Client: My target is the flagellar protein FliT from Anaerovibrio: MDGKHQLTERELWEKYMAVTKELLKFINEEDIDTFLDLVDQRQRLMEMLQDLPDHEYARSPEGVALRKSIEPIDMQIMHKARSWLNKSRRNNETVRGYDSFGLASSNMFNREY
My starting antibody Fv is: VH: QVQLQESGPGLVKPSETLSLTCTVSGFSVEVQNWHWVRQAPGKGLEWLGVIDFLGHTYYNTPFTSRLTISVDTSKNQFSLKLSSVTAADTAVYYCAREFSYALGHWGQGTLVTVSS VL: EIVLTQSPDFQSVTPKEKVTITCRASQSVGNSLHWYQQKPDQSPKLLIKHASTLESGIPSRFSGSGSGTDFTLTINSLEAEDAATYYCQQSYSSPLTFGQGTKLEIK

In silico complex, binder last:
Amino acid sequence: MDGKHQLTERELWEKYMAVTKELLKFINEEDIDTFLDLVDQRQRLMEMLQDLPDHEYARSPEGVALRKSIEPIDMQIMHKARSWLNKSRRNNETVRGYDSFGLASSNMFNREY
Amino acid sequence: QVQLQESGPGLVKPSETLSLTCTVSGFSVEVQNWHWVRQAPGKGLEWLGVIDFLGHTYYNTPFTSRLTISVDTSKNQFSLKLSSVTAADTAVYYCAREFSYALGHWGQGTLVTVSS
Amino acid sequence: EIVLTQSPDFQSVTPKEKVTITCRASQSVGNSLHWYQQKPDQSPKLLIKHASTLESGIPSRFSGSGSGTDFTLTINSLEAEDAATYYCQQSYSSPLTFGQGTKLEIK
């Protein structure tokens, strides 16, 4: 199939979780450049989820379970990113983008459906 | 460490389909954009196409009718199929990971020869 | 499609000297211009992304500059290991395109 398949809400959430796991992996490895690249991918997914006409999966038992499982991972990512910045001896210009990674989690994950 | 490795037949007959697979290790294939690039012997680099992390494909104009790029998440692989090949399709084929909109990691390349 | 024209096509250079390679785009690509090094029988390697950002692990003797249509790759003190073909590539619009390449050889 060559290509213009629109992802379902479920598929978007599952991909959001996959990207979130990779974010945690690469912040733990202190590969900040890969981490920031993946933040962009996850932000695109959040925007697509927000633009859907309904949120049937997000209300489902599976969707609620997934959203609740992402929340503590996001908090770990945020904590590790902040810890890494605080330890930085050079105050690296590339690290200054770290505060964008936490923007989305409270809007979609704590939202009652 | 992210690594990419191309695999597939090194010899393909004219008019048949060239089929290659890129095996990705150290990175999840489903969360990134993946490119194919080729280089004819003694020539420059030619971009073939990309499959993005949403599954959308974009192909270079000469290849839109012949090229298919796909992902197999269960094997952590992405693939290229190029139909109706001719001698002009003889090249080294590279798979590459997009990184910050550039091509940051490349496979070793695999030579495919189109010959009777 | 955006055509990238590199100059020169070939240059024979002395170690320790400064080398400048240019890339001109047929229309503006902003800063979406990247540089690659390819040694004989090897895969391309990303050197510079977004016109001027040095990729991790690349020696600081490499630098990039420019925006819009005119871009430059500079090697400030050439080493023997820098003998290779260099390509620019734009990611501003599909289809992605490469320059024709610049081959550097050591005298």
How does it sit?

Consultant: Its heavy-chain loops lie across the target's helices. Numbering each chain sequentially, heavy Phe27 and Val31 in CDR-H1 meet target Leu38, heavy Phe53 in CDR-H2 rests on target Leu45, and CDR-H3 reaches target Asp33 and Asp37. All structures and binding changes here are predictions, not measurements.

Client: How does a mutant with glutamate in place of heavy Asn33 and arginine in place of heavy Phe99 stack up?

Consultant: Ahead in predicted binding, making it the best design so far. Heavy Arg99 keeps phenylalanine's contact with target Asp33 and Thr34 and adds salt bridges to target Asp31 and Asp33. Heavy position 33 still only grazes the target. Charge pairing probably helps, but neither replacement is isolated, and the pose shifts.

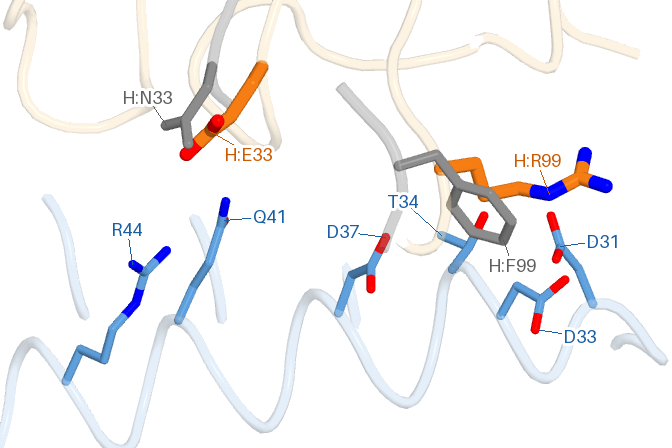
Heavy Arg99 and Glu33 (orange) replace the old side chains (gray) near target Asp31, Asp33 and Gln41 (blue). In every panel, a dashed line is a polar contact in that particular model; the discussion ignores those that don't recur across predictions.

Client: Any penalty from asparagine in place of heavy Phe53?

Consultant: Yes, a large predicted one, with no reliable placement. The ring lies against target Lys15, Gln41, Arg44 and Leu45, a surface that small, polar asparagine presumably cannot cover.

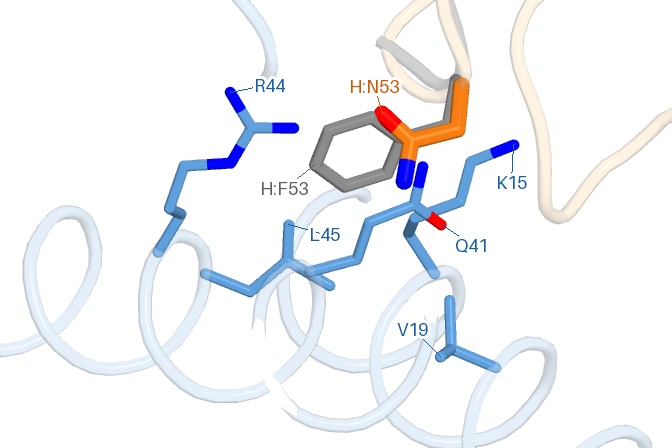
Heavy Asn53, overlaid on the earlier pose, near target Lys15 and Leu45.

Client: Does it hold as well with isoleucine in place of both heavy Val31 and Gln32, glycine in place of heavy Phe53 and valine in place of heavy Tyr58?

Consultant: No, predicted binding is far weaker, and the pose uncertain. Glycine removes the ring, while hydrogen bonds from heavy Gln32 to target Asp37 and heavy Tyr58 to target Lys4 are also at stake.

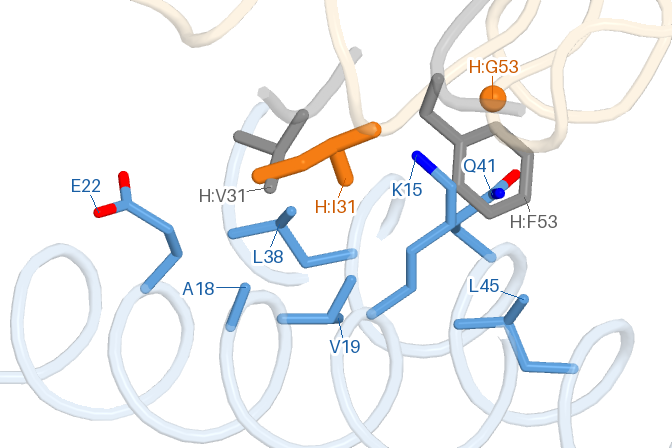
Heavy Ile31 and Gly53 near target Val19, Leu38 and Leu45.

Client: How do tyrosine, glycine, asparagine and aspartate in place of heavy Phe53, Leu54, Arg99 and Ser100, respectively, compare?

Consultant: Far behind in the prediction, without a dependable pose. Heavy Leu54's contact with target Met48 and the arginine's salt bridges presumably go, and target Asp37 may repel the new aspartate. Tyrosine's share is unknown.

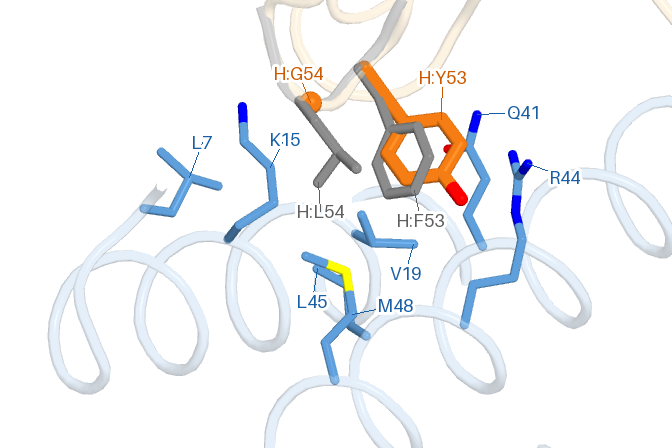
Heavy Tyr53 and Gly54, overlaid on the earlier pose, near target Leu45 and Met48.

Client: Any cost to lysine in place of heavy His56?

Consultant: None predicted, and no bonus, so histidine stays. Its hydrogen bond to target His5's backbone gives way to a glancing contact with target Lys4 as the pose moves, suggesting that bond is dispensable.

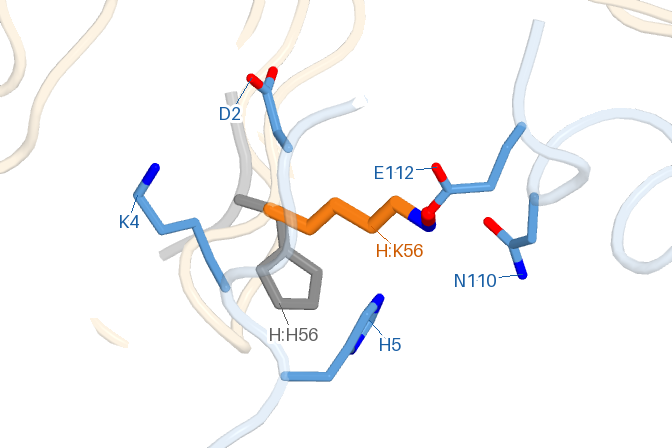
Heavy Lys56 near target Lys4 and His5.

Client: Does binding hold with phenylalanine, leucine, leucine and asparagine in place of heavy Gly26, Val31, Glu33 and Arg99?

Consultant: No, it is predicted to weaken. The new ring reaches target Phe26 and Glu29, but the arginine's salt bridges vanish, as does heavy Glu30's to target Lys15. Those losses may outweigh the added packing.

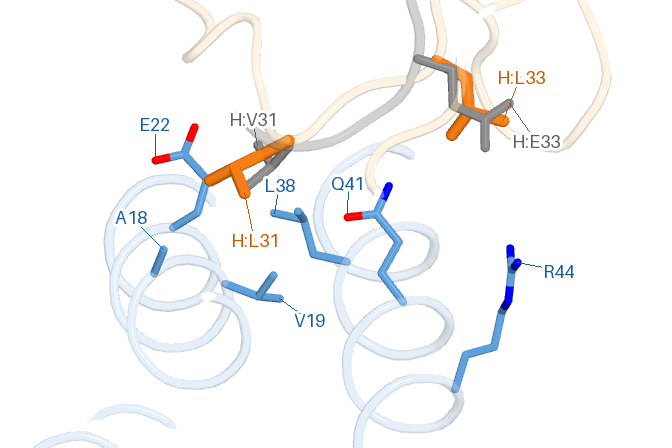
Heavy Leu31 and Leu33 near target Val19 and Gln41.

Client: Where do histidine in place of heavy Gln32 and glutamate in place of heavy Phe53 leave us?

Consultant: Far behind on predicted binding, with no settled pose. Putting a charge where the ring meets target Leu45 is plausibly costly, though the two effects cannot be separated.

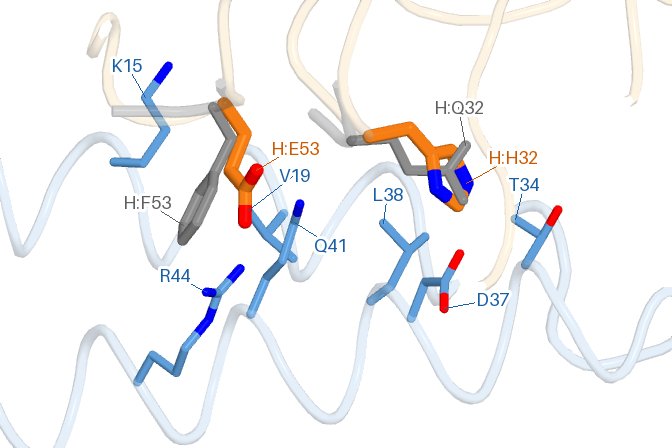
Heavy Glu53 and His32, overlaid on the earlier pose, near target Leu38 and Gln41.

Client: Any penalty from arginine, leucine, histidine and phenylalanine in place of heavy Ser28, Val31, Gln32 and Leu54?

Consultant: None; it's a predicted bonus, and this becomes the best design so far. Heavy His32 trades glutamine's hydrogen bonds for packing against target Phe26 and Leu38. Heavy Phe54 leaves target Leu7 and covers target Arg44, Leu45 and Met48. Heavy Leu31 reaches target Lys15 and Ala18, while heavy Arg28 stays against target Glu22. Better nonpolar coverage may explain the joint gain.

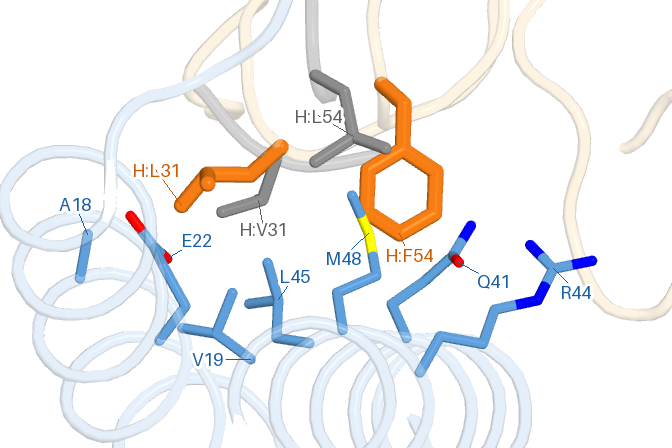
Heavy Leu31 and Phe54 near target Ala18, Leu45 and Met48.

Client: Does it hold as well with alanine in place of heavy Gly55?

Consultant: Yes, about as well in the prediction, and glycine stays. Either residue merely brushes the target's N-terminal stretch.

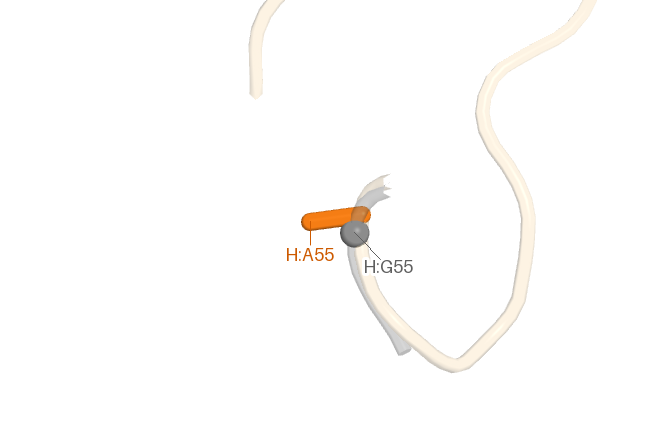
Heavy Ala55, with no target residue close enough to draw.

Client: How does glutamine back in place of heavy His32 compare?

Consultant: Far behind in predicted binding. Packing against target Phe26 and Leu38 disappears, along with heavy Glu33's hydrogen bond to target Gln41. This lone reversal indicates that histidine matters in the current design.

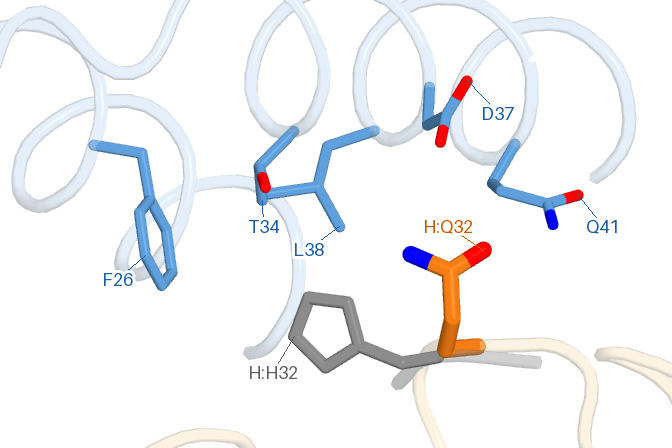
Heavy Gln32 near target Phe26, Asp37 and Leu38.

Client: Any cost to glutamine, leucine, methionine and tyrosine in place of heavy Gly26, Tyr59, Arg97 and Ser100?

Consultant: Yes, a predicted penalty. Heavy Tyr100 reaches target Leu36, but heavy Arg97's hydrogen bond to target Thr34 goes, and heavy Glu98 approaches the like-charged target Asp37. Either could hurt.

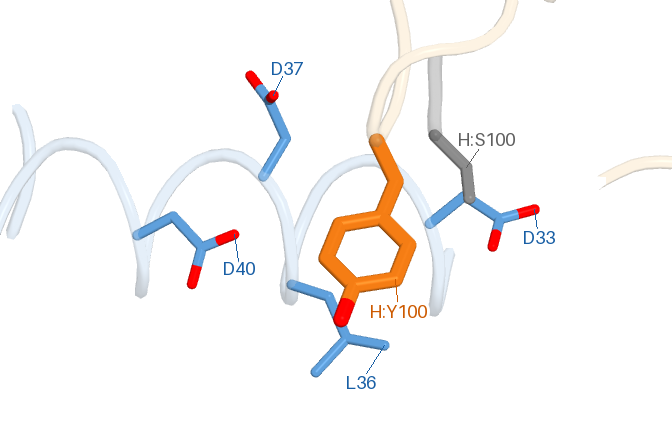
Heavy Tyr100 near target Leu36 and Asp37.

Client: Does binding hold with just asparagine in place of heavy Arg97?

Consultant: No, it is expected to hold less well. Asparagine seems too short to reach target Thr34, and in the shifted pose heavy Ser100 slips off target Asp33.

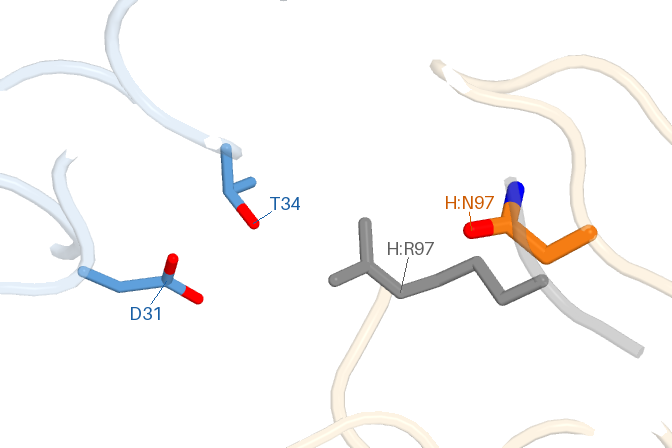
Heavy Asn97 near target Asp31 and Thr34.

Client: How do methionine, tyrosine and lysine in place of heavy Leu31, Gly55 and Ser100 fare, with tyrosine in place of light Lys49?

Consultant: Far behind, the prediction says. Light Lys49, a framework residue, gives up its salt bridge to target Asp33. Heavy Met31 misses target Lys15, and heavy Lys100 lacks serine's backbone hydrogen bond to target Asp37. No single loss can be blamed.

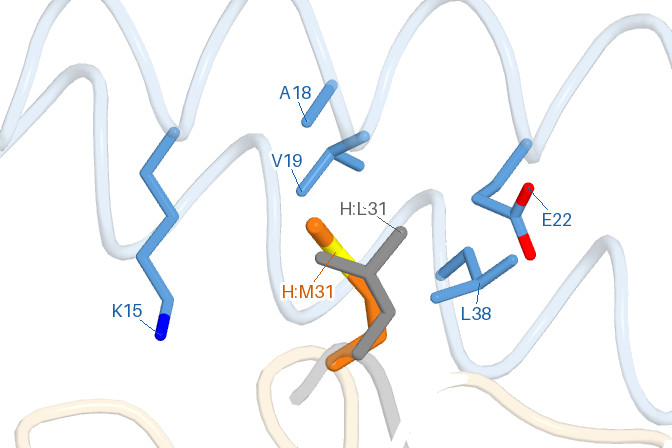
Heavy Met31 near target Lys15, Val19 and Glu22.

Client: Any penalty from tyrosine, tryptophan, glutamine and tyrosine in place of heavy Phe27, Leu31, Phe53 and Ser100?

Consultant: Yes, a severe predicted one, and no trustworthy pose. Tryptophan may crowd leucine's spot by target Ala18 and Val19, while glutamine removes the ring from target Leu45.

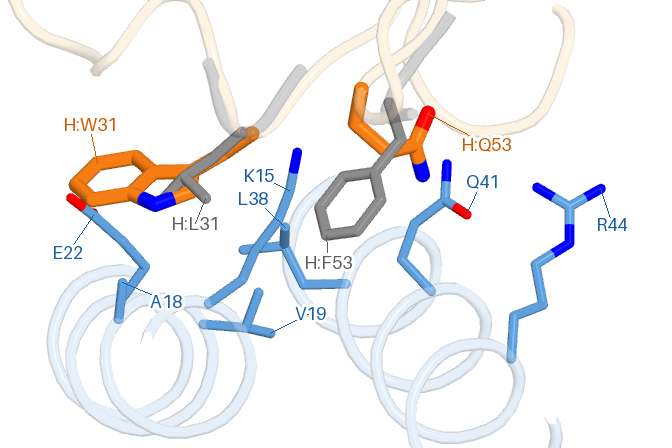
Heavy Trp31 and Gln53, overlaid on the earlier pose, near target Ala18 and Val19.

Client: Does it hold with aspartate in place of heavy Phe27 and lysine in place of heavy Arg28?

Consultant: No, computed binding falls sharply, leaving the placement unclear. Lysine preserves the positive charge near target Glu22, so I suspect the lost ring contact with target Phe26, though neither change is isolated.

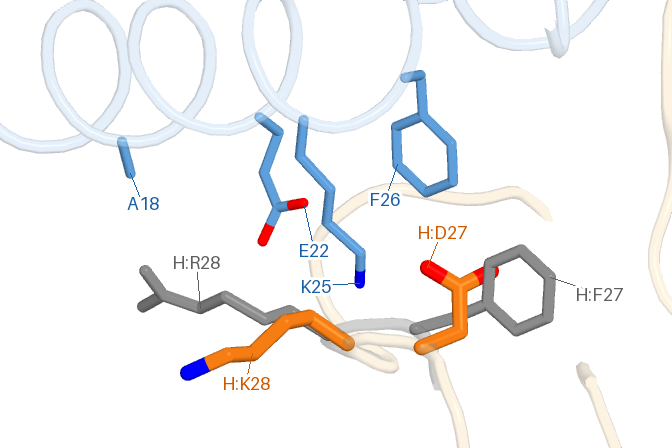
Heavy Asp27 and Lys28, overlaid on the earlier pose, near target Glu22 and Phe26.

Client: How does a mutant with leucine in place of heavy Phe53 and aspartate in place of light Lys49 stack up?

Consultant: Far behind in modelled binding. Leucine keeps much of the ring's contact but misses target Val19, and aspartate cannot pair with target Asp33 as lysine does. Both may contribute.

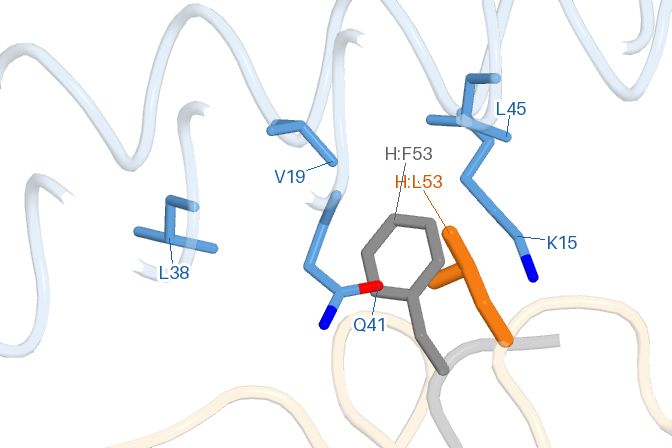
Heavy Leu53 near target Lys15, Val19 and Leu45.

Client: Any penalty from glutamine in place of heavy Glu98?

Consultant: None; predicted binding improves, making this the best design so far. Both residues only skim target Asp37, but heavy Arg99 gains a salt bridge to target Asp33. Removing a negative charge beside this acidic patch probably eases repulsion.

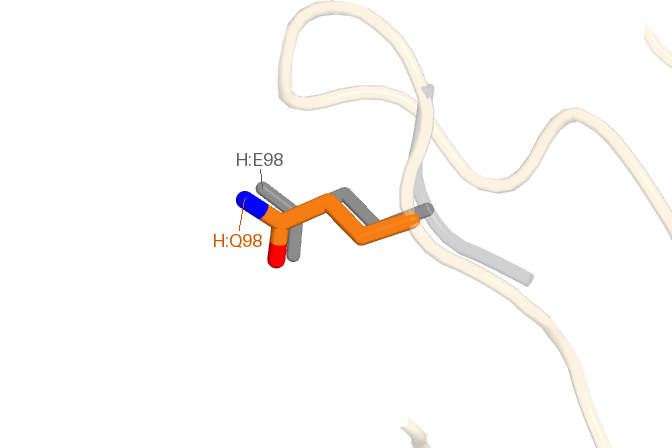
Heavy Gln98, with no target residue close enough to draw.

Client: Does it hold as well with isoleucine in place of heavy Phe27 and glutamate in place of heavy His56?

Consultant: No, far less well by prediction. Isoleucine still touches target Phe26 and glutamate gains a salt bridge to target Lys4, although heavy His32 loses target Phe26. These contacts don't fully explain so large a drop.

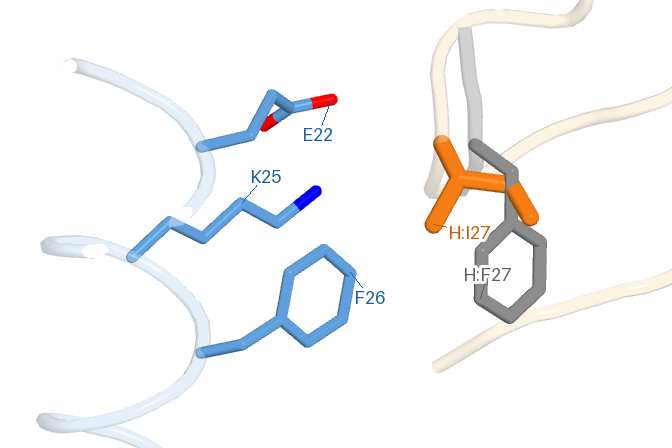
Heavy Ile27 near target Glu22, Lys25 and Phe26.

Client: Which design is best overall?

Consultant: The one carrying heavy Arg28, Leu31, His32, Glu33, Phe54, Gln98 and Arg99. It is predicted to bind far better than the start, with a confidently modelled interface: VH: QVQLQESGPGLVKPSETLSLTCTVSGFRVELHEWHWVRQAPGKGLEWLGVIDFFGHTYYNTPFTSRLTISVDTSKNQFSLKLSSVTAADTAVYYCARQRSYALGHWGQGTLVTVSS VL: EIVLTQSPDFQSVTPKEKVTITCRASQSVGNSLHWYQQKPDQSPKLLIKHASTLESGIPSRFSGSGSGTDFTLTINSLEAEDAATYYCQQSYSSPLTFGQGTKLEIK

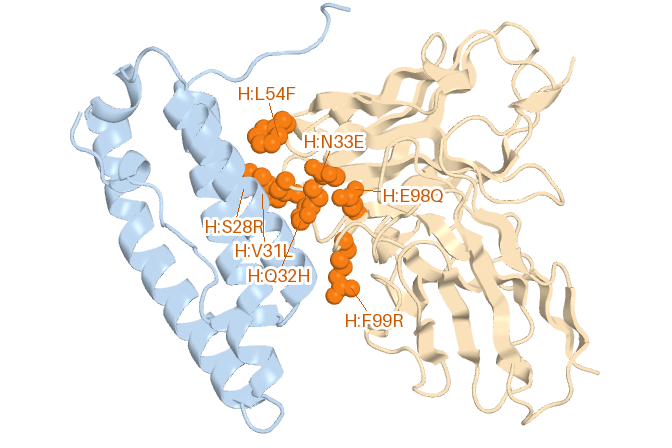
The final complex, with the target pale blue, the binder pale orange and changed side chains as orange spheres.

Client: What does this target want from a binder?

Consultant: The predictions favor rings and nonpolar bulk along its helices: heavy Phe27 and His32 against target Phe26, heavy Leu31 over target Ala18 and Val19, and heavy Phe53 and Phe54 around target Leu45. Near target Asp31, Asp33 and Asp37, they favor positive heavy Arg99 and light Lys49 with neutral heavy Gln98, plus heavy Arg97 reaching target Thr34. Single replacements support heavy His32, Phe53, Arg97 and Gln98; the rest is inferred from combinations. They argue against losing those rings, shortening the CDR-H3 arginines or placing negative charge beside the target's aspartates.